Interviewer: The target is a bacterial uracil-DNA glycosylase-like domain-containing protein: MNLRLYFQYMNAFPSTKKILLVGEAPGHKGCGVTGIPFTSGAAFQDGQHPLLQQLNSQISLPYVESENTATIVWEYLYAKENTPLFWNSFPFHPHPESTQATNRAPTNDEIDEGVRYLREIREWYRPDVVASVGWKGMRGLSKAFPGENFLYIRHPSFGGKRDFISGMENVI

The starting minibinder is: MSYIEEFIEVAREAIKNPKKNGVYLVKDLNKLLQLGKAMGVSLEKIEEIMKNDPRIAIKLLAKDMKGATEEEVKEVEEIVKQ

Predicted complex (target, then binder):
């Protein structure tokens, strides 16, 4: 539900350039709650980005969580002319059992499952620029579009904030 | 040329791009992974290496490439410091 609304609003959102950014997988506190890649419930409540403000009245959240990646991403995007369409190589929420809930990286088989969706999204959105965010996004793009050349942008997690911001300046 | 010589050349190209720090060409990174596999780096090790920033990943690949000399590994280490 939230994802369909996201695509509708992104299709209507003003931009001078269509950008598709491909990450690895949903995190349980961000995309796992919202259904929207790189986006947490806290980004909707605290974020000032016009797209999130428009979506906020329409989306459904079972609860609100904060996620560092989503915070970095949407704070960066606040004043930018263009807003990328976000996607993950594995679009399903991984929710591995442990001390209640933890994130995990997708397997290669899960990334392969996502290849079909990635091809459909690119064909529909027709982006001017496609880039990976992190290694797993790169793997998904390479599997979906063998031989094509894309940019790799450092994922903002694990000390990557500065390099993510620097990399985004080459696509935004 | 040998796989390690090709790896060194690709690593040099991947790093010297003026679009530095957090931006790479997917084709360069894929080629480095392929060369690592060709020189005996296991898929399990590649998964572990891919948890790192690309500069660290390139260094770790070179250290695990079967047949790379100490001098060749040090050359890669110098490349990724640039």
């Amino acid at each position: 539900m939230n994802l369909r609304l996201y695509f509708q609003y992104m299709n209507a959102f003003p931009s001078t350039k269509k950008i598709l950014l491909v990450g690895e997988a949903p995190g349980h506190k961000g995309c796992g709650v919202t259904g929207i890649p790189f986006t947490s419930g806290a980004a909707f409540q605290d974020g000032q980005h016009p797209l999130l403000q428009q979506l906020n009245s329409q989306i459904s959240l079972p609860y609100v969580e904060s996620e560092n990646t989503a915070t970095i991403v949407w704070e960066y995007l606040y004043a930018k002319e263009n807003t990328p369409l976000f996607w993950n190589s594995f679009p399903f929420h991984p929710h591995p059992e442990s001390t209640q809930a933890t994130n995990r990286a997708p397997t290669n088989d899960e990334i392969d499952e996502g290849v079909r969706y990635l091809r459909e999204i690119r064909e529909w959105y027709r982006p001017d620029v496609v880039a990976s965010v992190g290694w797993k996004g790169m793997r998904g793009l390479s599997k979906a579009f063998p031989g094509e050349n894309f940019l790799y942008i450092r994922h903002p997690s694990f000390g990557g904030k500065r390099d993510f911001i620097s990399g985004m300046e080459n696509v935004i | 040329m040998s796989y390690i010589e090709e790896f060194i050349e690709v690593a040099r190209e991947a790093i010297k791009n003026p679009k530095k720090n957090g931006v790479y060409l997917v084709k360069d990174l894929n080629k480095l992974l392929q060369l690592g596999k060709a020189m005996g780096v296991s898929l399990e090790k590649i998964e572990e290496i891919m948890k790192n920033d690309p500069r660290i990943a390139i260094k770790l690949l070179a250290k695990d490439m079967k047949g790379a000399t100490e001098e060749e590994v040090k050359e890669v280490e110098e490349i990724v410091k640039q």

Designer: All structures and outcomes here come from comparing computed predictions, not from measurements.

Interviewer: Is binding gained or reduced with L25V, L29R and E47L in the binder?

Designer: Greatly reduced, in the prediction, with no reliable pose. L25 only grazes the target, but L29 rests against target W135, M138 and Y152, where a charged arginine may fit poorly. E47L also removes a salt bridge to target R139.

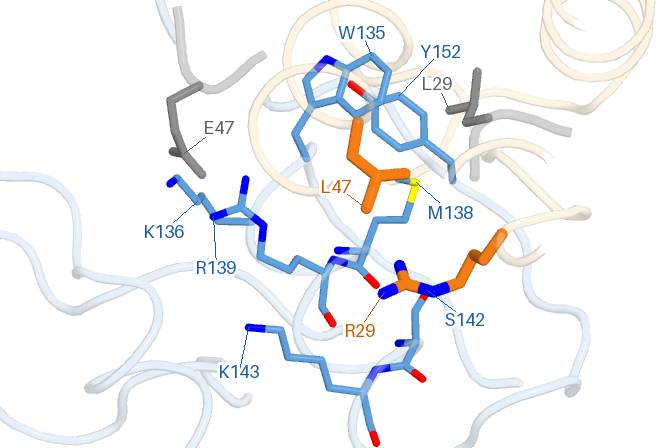
L29R and E47L are overlaid on the earlier pose near target W135, R139 and Y152, with old side chains gray, new ones orange and target residues blue. Throughout, dashed lines are the polar contacts of just the one model drawn; the discussion ignores those that don't recur across predictions.

Interviewer: How does P54L compare with the starting design?

Designer: It probably underperforms it. P54, in binder helix 4, lies against target W135 and Y152. With leucine the pose is uncertain, suggesting that the compact ring fits these aromatics better.

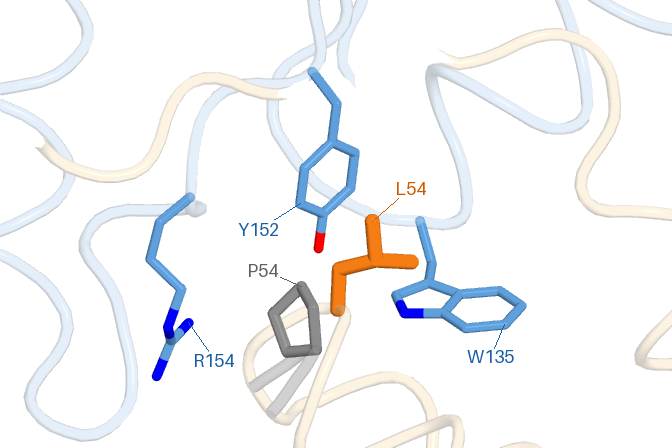
P54L is shown with target W135, Y152 and R154.

Interviewer: How does D64N alter the interaction?

Designer: The predicted interaction is about the same, so D64 stays. Neither side chain at this helix 4 position steadily touches the target.

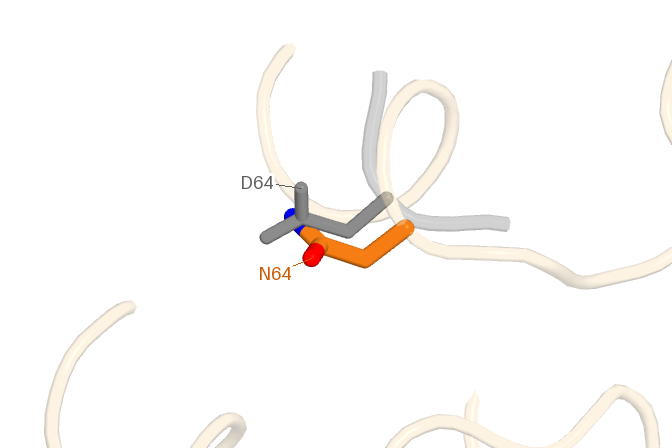
D64N is shown with no target residue nearby.

Interviewer: Do Y24I and V26L reduce binding?

Designer: Yes, predicted binding falls sharply, and no dependable pose emerges. Binder Y24 and V26 form backbone hydrogen bonds with target Y152 and F150 respectively. Both also lean on Y152, and V26 on target M138 and F150. Reshaping these side chains may disturb the backbone pairing.

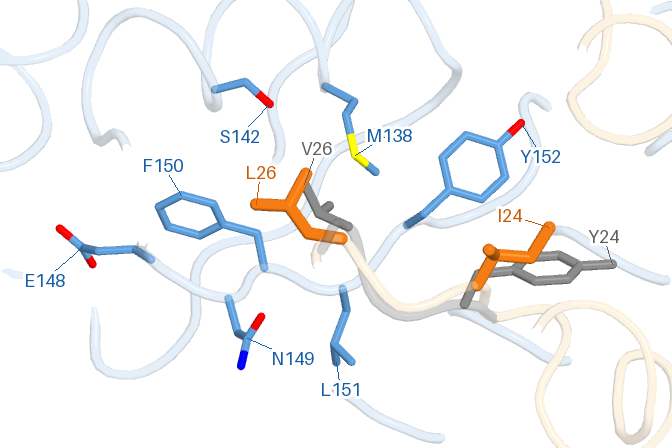
Y24I and V26L appear beside target M138, F150 and Y152.

Interviewer: Is binding gained or reduced with E47Y, P54W and A57F?

Designer: Much reduced, according to the model, which cannot place the binder with confidence. The acid pairing with target R139 is gone, and two small helix 4 residues touching target W135 become bulky aromatics that may crowd it.

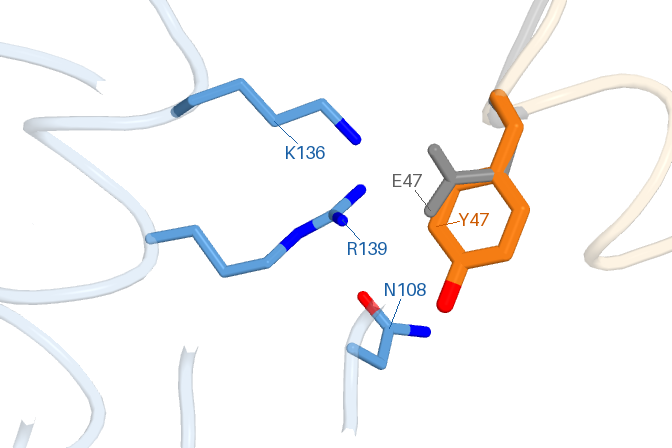
E47Y is overlaid on the earlier pose near target K136 and R139.

Interviewer: How does a trial of V23N, L43E and E47D compare with the start?

Designer: It probably outperforms it by far, and becomes the current lead. In the binder's loop, V23 simply rests against target G167 and N170. Asparagine hydrogen-bonds to N170 and the backbones of target Y152 and G167, and touches target L151.

In helix 3, E43 gains a salt bridge to target R139 where leucine has no steady contact, while D47 preserves its own. Binder D53 loses its bridge to target R154. The added polar contacts plausibly explain the gain, but no substitution is isolated.

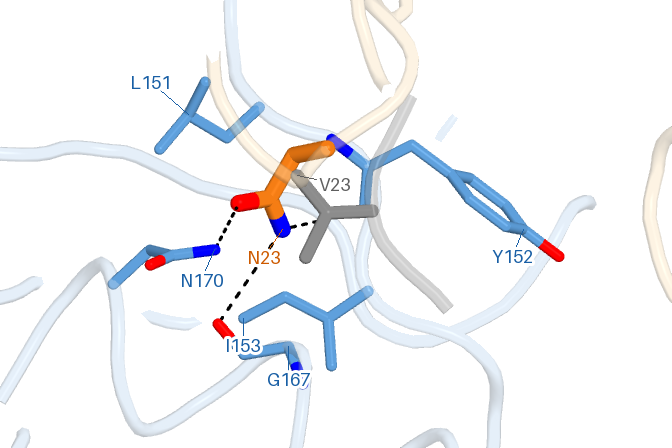
V23N is shown with target L151, Y152, G167 and N170.

Interviewer: How do L25D, N30G and D47S alter the interaction?

Designer: The modelled interaction is greatly diminished, and the pose is unresolved. Serine removes a charge facing target R139. Glycine removes the side chain touching target M138 and S142, and may loosen helix 2. L25D adds charge at the interface's edge.

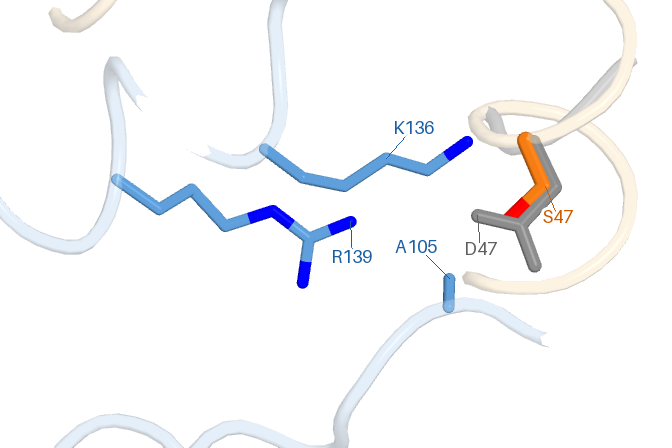
D47S is overlaid on the earlier pose near target K136 and R139.

Interviewer: Do N30A and K51R reduce binding?

Designer: No, they increase predicted binding, and both join the current lead. Alanine, which suits helices, keeps the contact with target M138 while giving up S142. In helix 3, K51 only brushes target R154 and F158, whereas arginine settles against the F158 ring. Either substitution could be responsible.

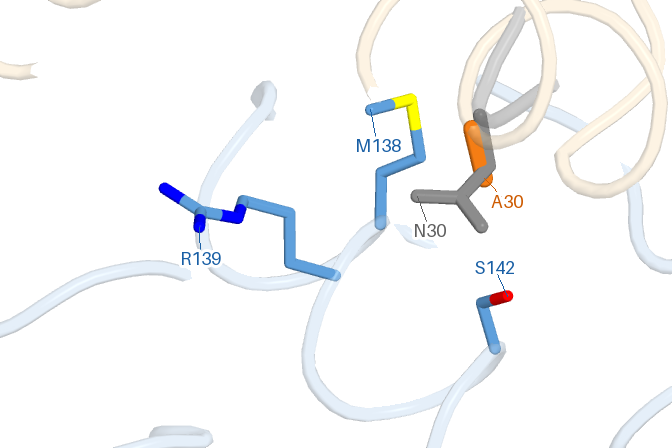
N30A appears beside target M138, R139 and S142.

Interviewer: Is binding gained or reduced with L25I, K27Y and A30W?

Designer: Predicted binding is sharply reduced, without a trustworthy pose. Tryptophan may be too large for alanine's place against target M138, and tyrosine replaces a lysine that hydrogen-bonds to target N149. The role of L25I is unclear.

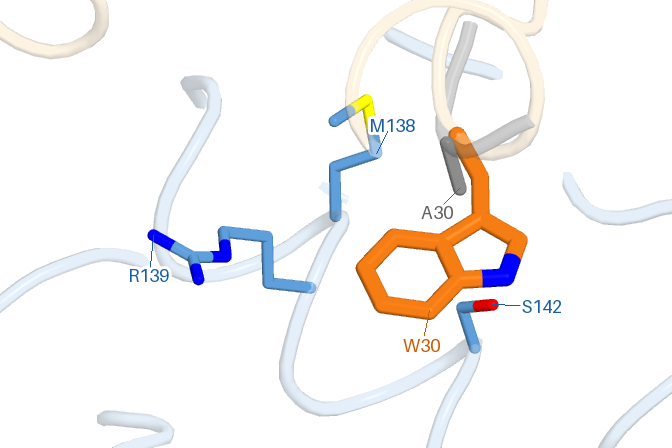
A30W is overlaid on the earlier pose near target M138 and S142.

Interviewer: Evaluate R51I against the current lead.

Designer: It probably underperforms by a wide margin. Isoleucine loses the contact with target F158 and only skims Y152 and R154. Binder N23 also loses hydrogen bonds to target Y152 and N170, so the long arginine may help position the whole binder.

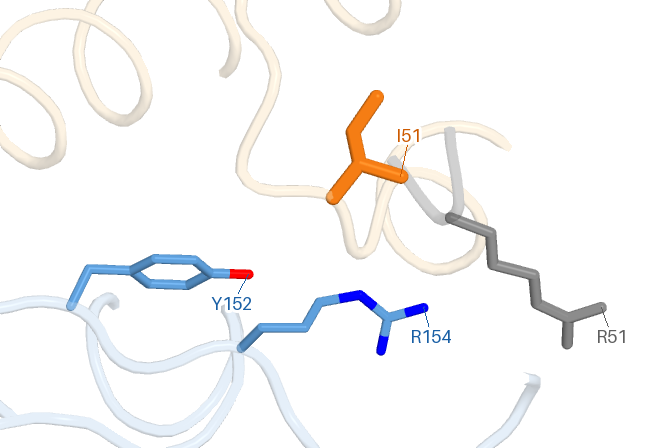
R51I is shown near target Y152 and R154, with the old binder overlaid on the new pose.

Interviewer: How do N23K and K27D alter the interaction?

Designer: It is strongly diminished in the prediction, leaving the placement uncertain. Lysine is unlikely to reproduce asparagine's hydrogen bonds to target Y152, G167 and N170. K27D shortens the side chain meeting target N149 and reverses its charge near target E148, possibly causing repulsion.

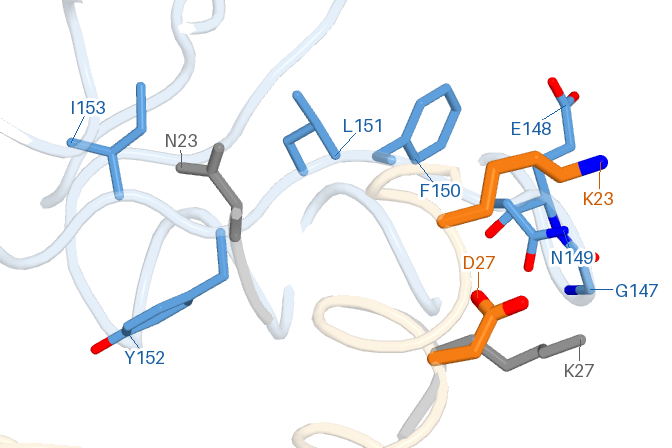
N23K and K27D are overlaid on the earlier pose near target E148, N149 and Y152.

Interviewer: Do L29P and L33F reduce binding?

Designer: Yes, a large loss is predicted, with no convincing pose. Together these helix 2 leucines cover target W135, M138, R139 and Y152. Proline may distort the helix, and phenylalanine may overfill the space.

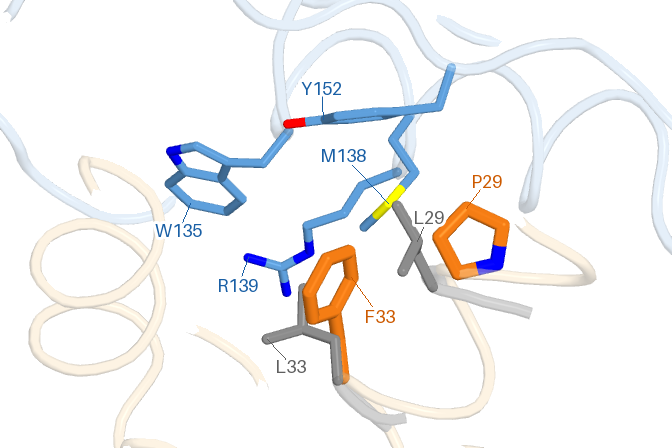
L29P and L33F are overlaid on the earlier pose near target W135, M138 and Y152.

Interviewer: Is binding gained or reduced with V26W, K27T and P54Y?

Designer: Heavily reduced, the model suggests, and the pose is unreliable. Binder V26 and P54 both touch target Y152, where large rings may not fit. Threonine may also be too short to keep lysine's hydrogen bond to target N149.

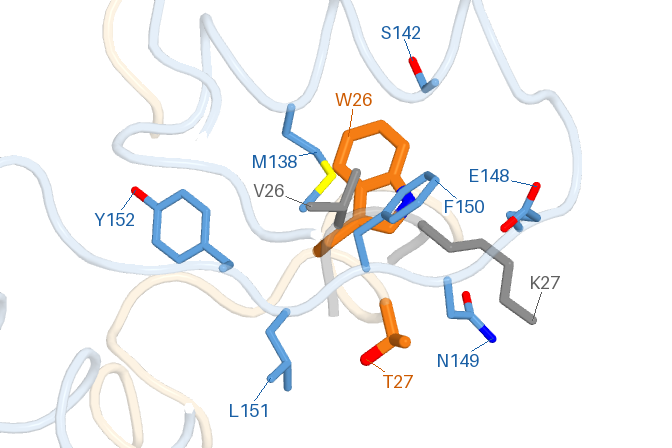
V26W and K27T appear with target M138, N149, F150 and Y152.

Interviewer: How does D53P compare with the current lead?

Designer: It probably outperforms it, and is carried forward. The loop aspartate sits near target D163, another negative charge. Proline removes that likely repulsion and rests against target R154, while binder V26 gains contact with target S142. A stiffer loop may also help.

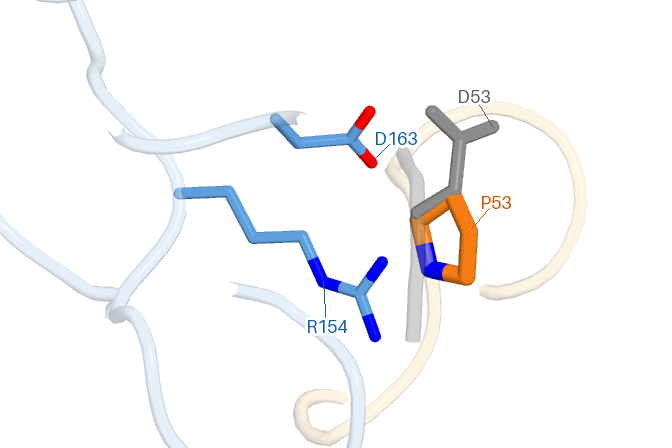
D53P is shown with target R154 and D163.

Interviewer: How do A30S and I46F alter the interaction?

Designer: The computed interaction is diminished. Serine trades contact with target M138 for a hydrogen bond to S142. In helix 3, I46 lies against target W135, whereas phenylalanine merely grazes R139. New contacts elsewhere, including a backbone hydrogen bond from binder N52 to W135, apparently do not repay the lost hydrophobic packing.

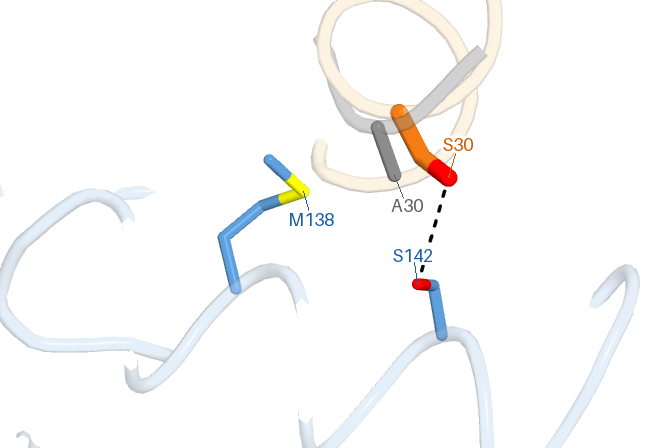
A30S appears beside target M138 and S142.

Interviewer: Do L25I and K27D reduce binding?

Designer: Yes, expected binding drops steeply, with no settled pose. L25 hardly engages the target, so the likelier cause is replacing the lysine bonded to target N149 with an acid near target E148. This trial cannot separate the two substitutions, though.

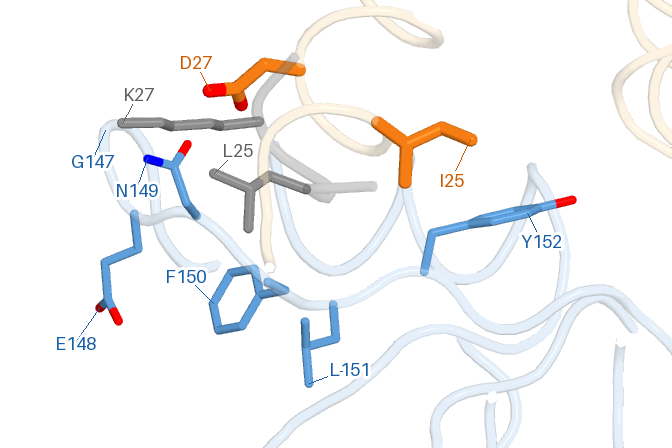
L25I and K27D are shown with target E148, N149 and L151.

Interviewer: Is binding gained or reduced with N21D, E43L and A68T?

Designer: Greatly reduced, by prediction. Leucine loses the salt bridge to target R139. In helix 1, N21 brushes target N170, while aspartate brushes S166 and the like-charged D163. Binder N23 also loses its hydrogen bonds to the target backbone. These changes seem to outweigh contacts gained elsewhere. Binder position 68 makes no steady contact either way.

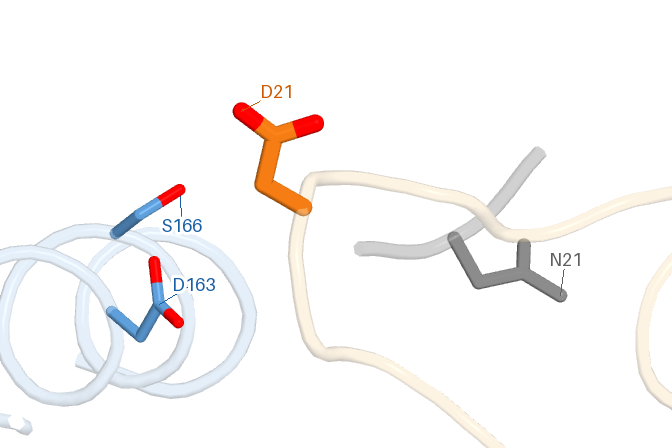
N21D is shown near target D163 and S166, with the old binder overlaid on the new pose.

Interviewer: Which design is best overall?

Designer: The one carrying V23N, N30A, L43E, E47D, K51R and D53P. It has a confidently modelled interface and is predicted to bind far better than the start: MSYIEEFIEVAREAIKNPKKNGNYLVKDLAKLLQLGKAMGVSEEKIDEIMRNPPRIAIKLLAKDMKGATEEEVKEVEEIVKQ

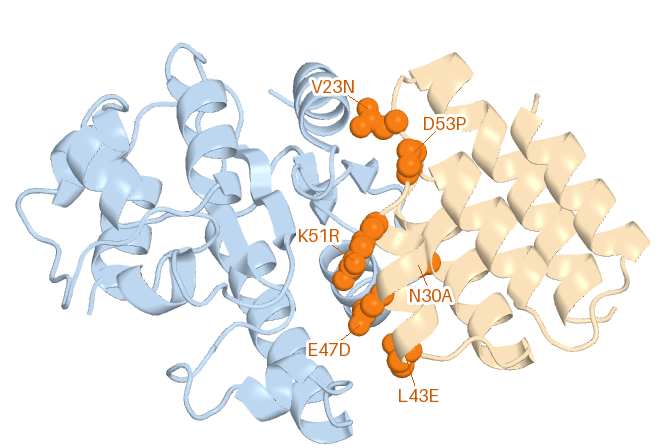
The final complex shows the target in pale blue and the binder in pale orange, with side chains that differ from the start as orange spheres.

Interviewer: What does this target want from a binder?

Designer: The predictions favor small to medium hydrophobic side chains over target W135, M138, F150 and Y152, supplied by binder V26, L29, A30, L33, I46, M50 and P54. Binder Y24 and V26 also pair with the target's backbone.

Around that patch, they favor a hydrogen-bonding asparagine at binder position 23, lysine at 27 for target N149, and an acid at 43 for target R139, although that evidence comes from combined substitutions. Single substitutions support arginine at 51 and proline at both 53 and 54.

They disfavor adding bulky rings or charge within the hydrophobic patch, putting proline or glycine in helix 2, and placing acids near target E148 or D163.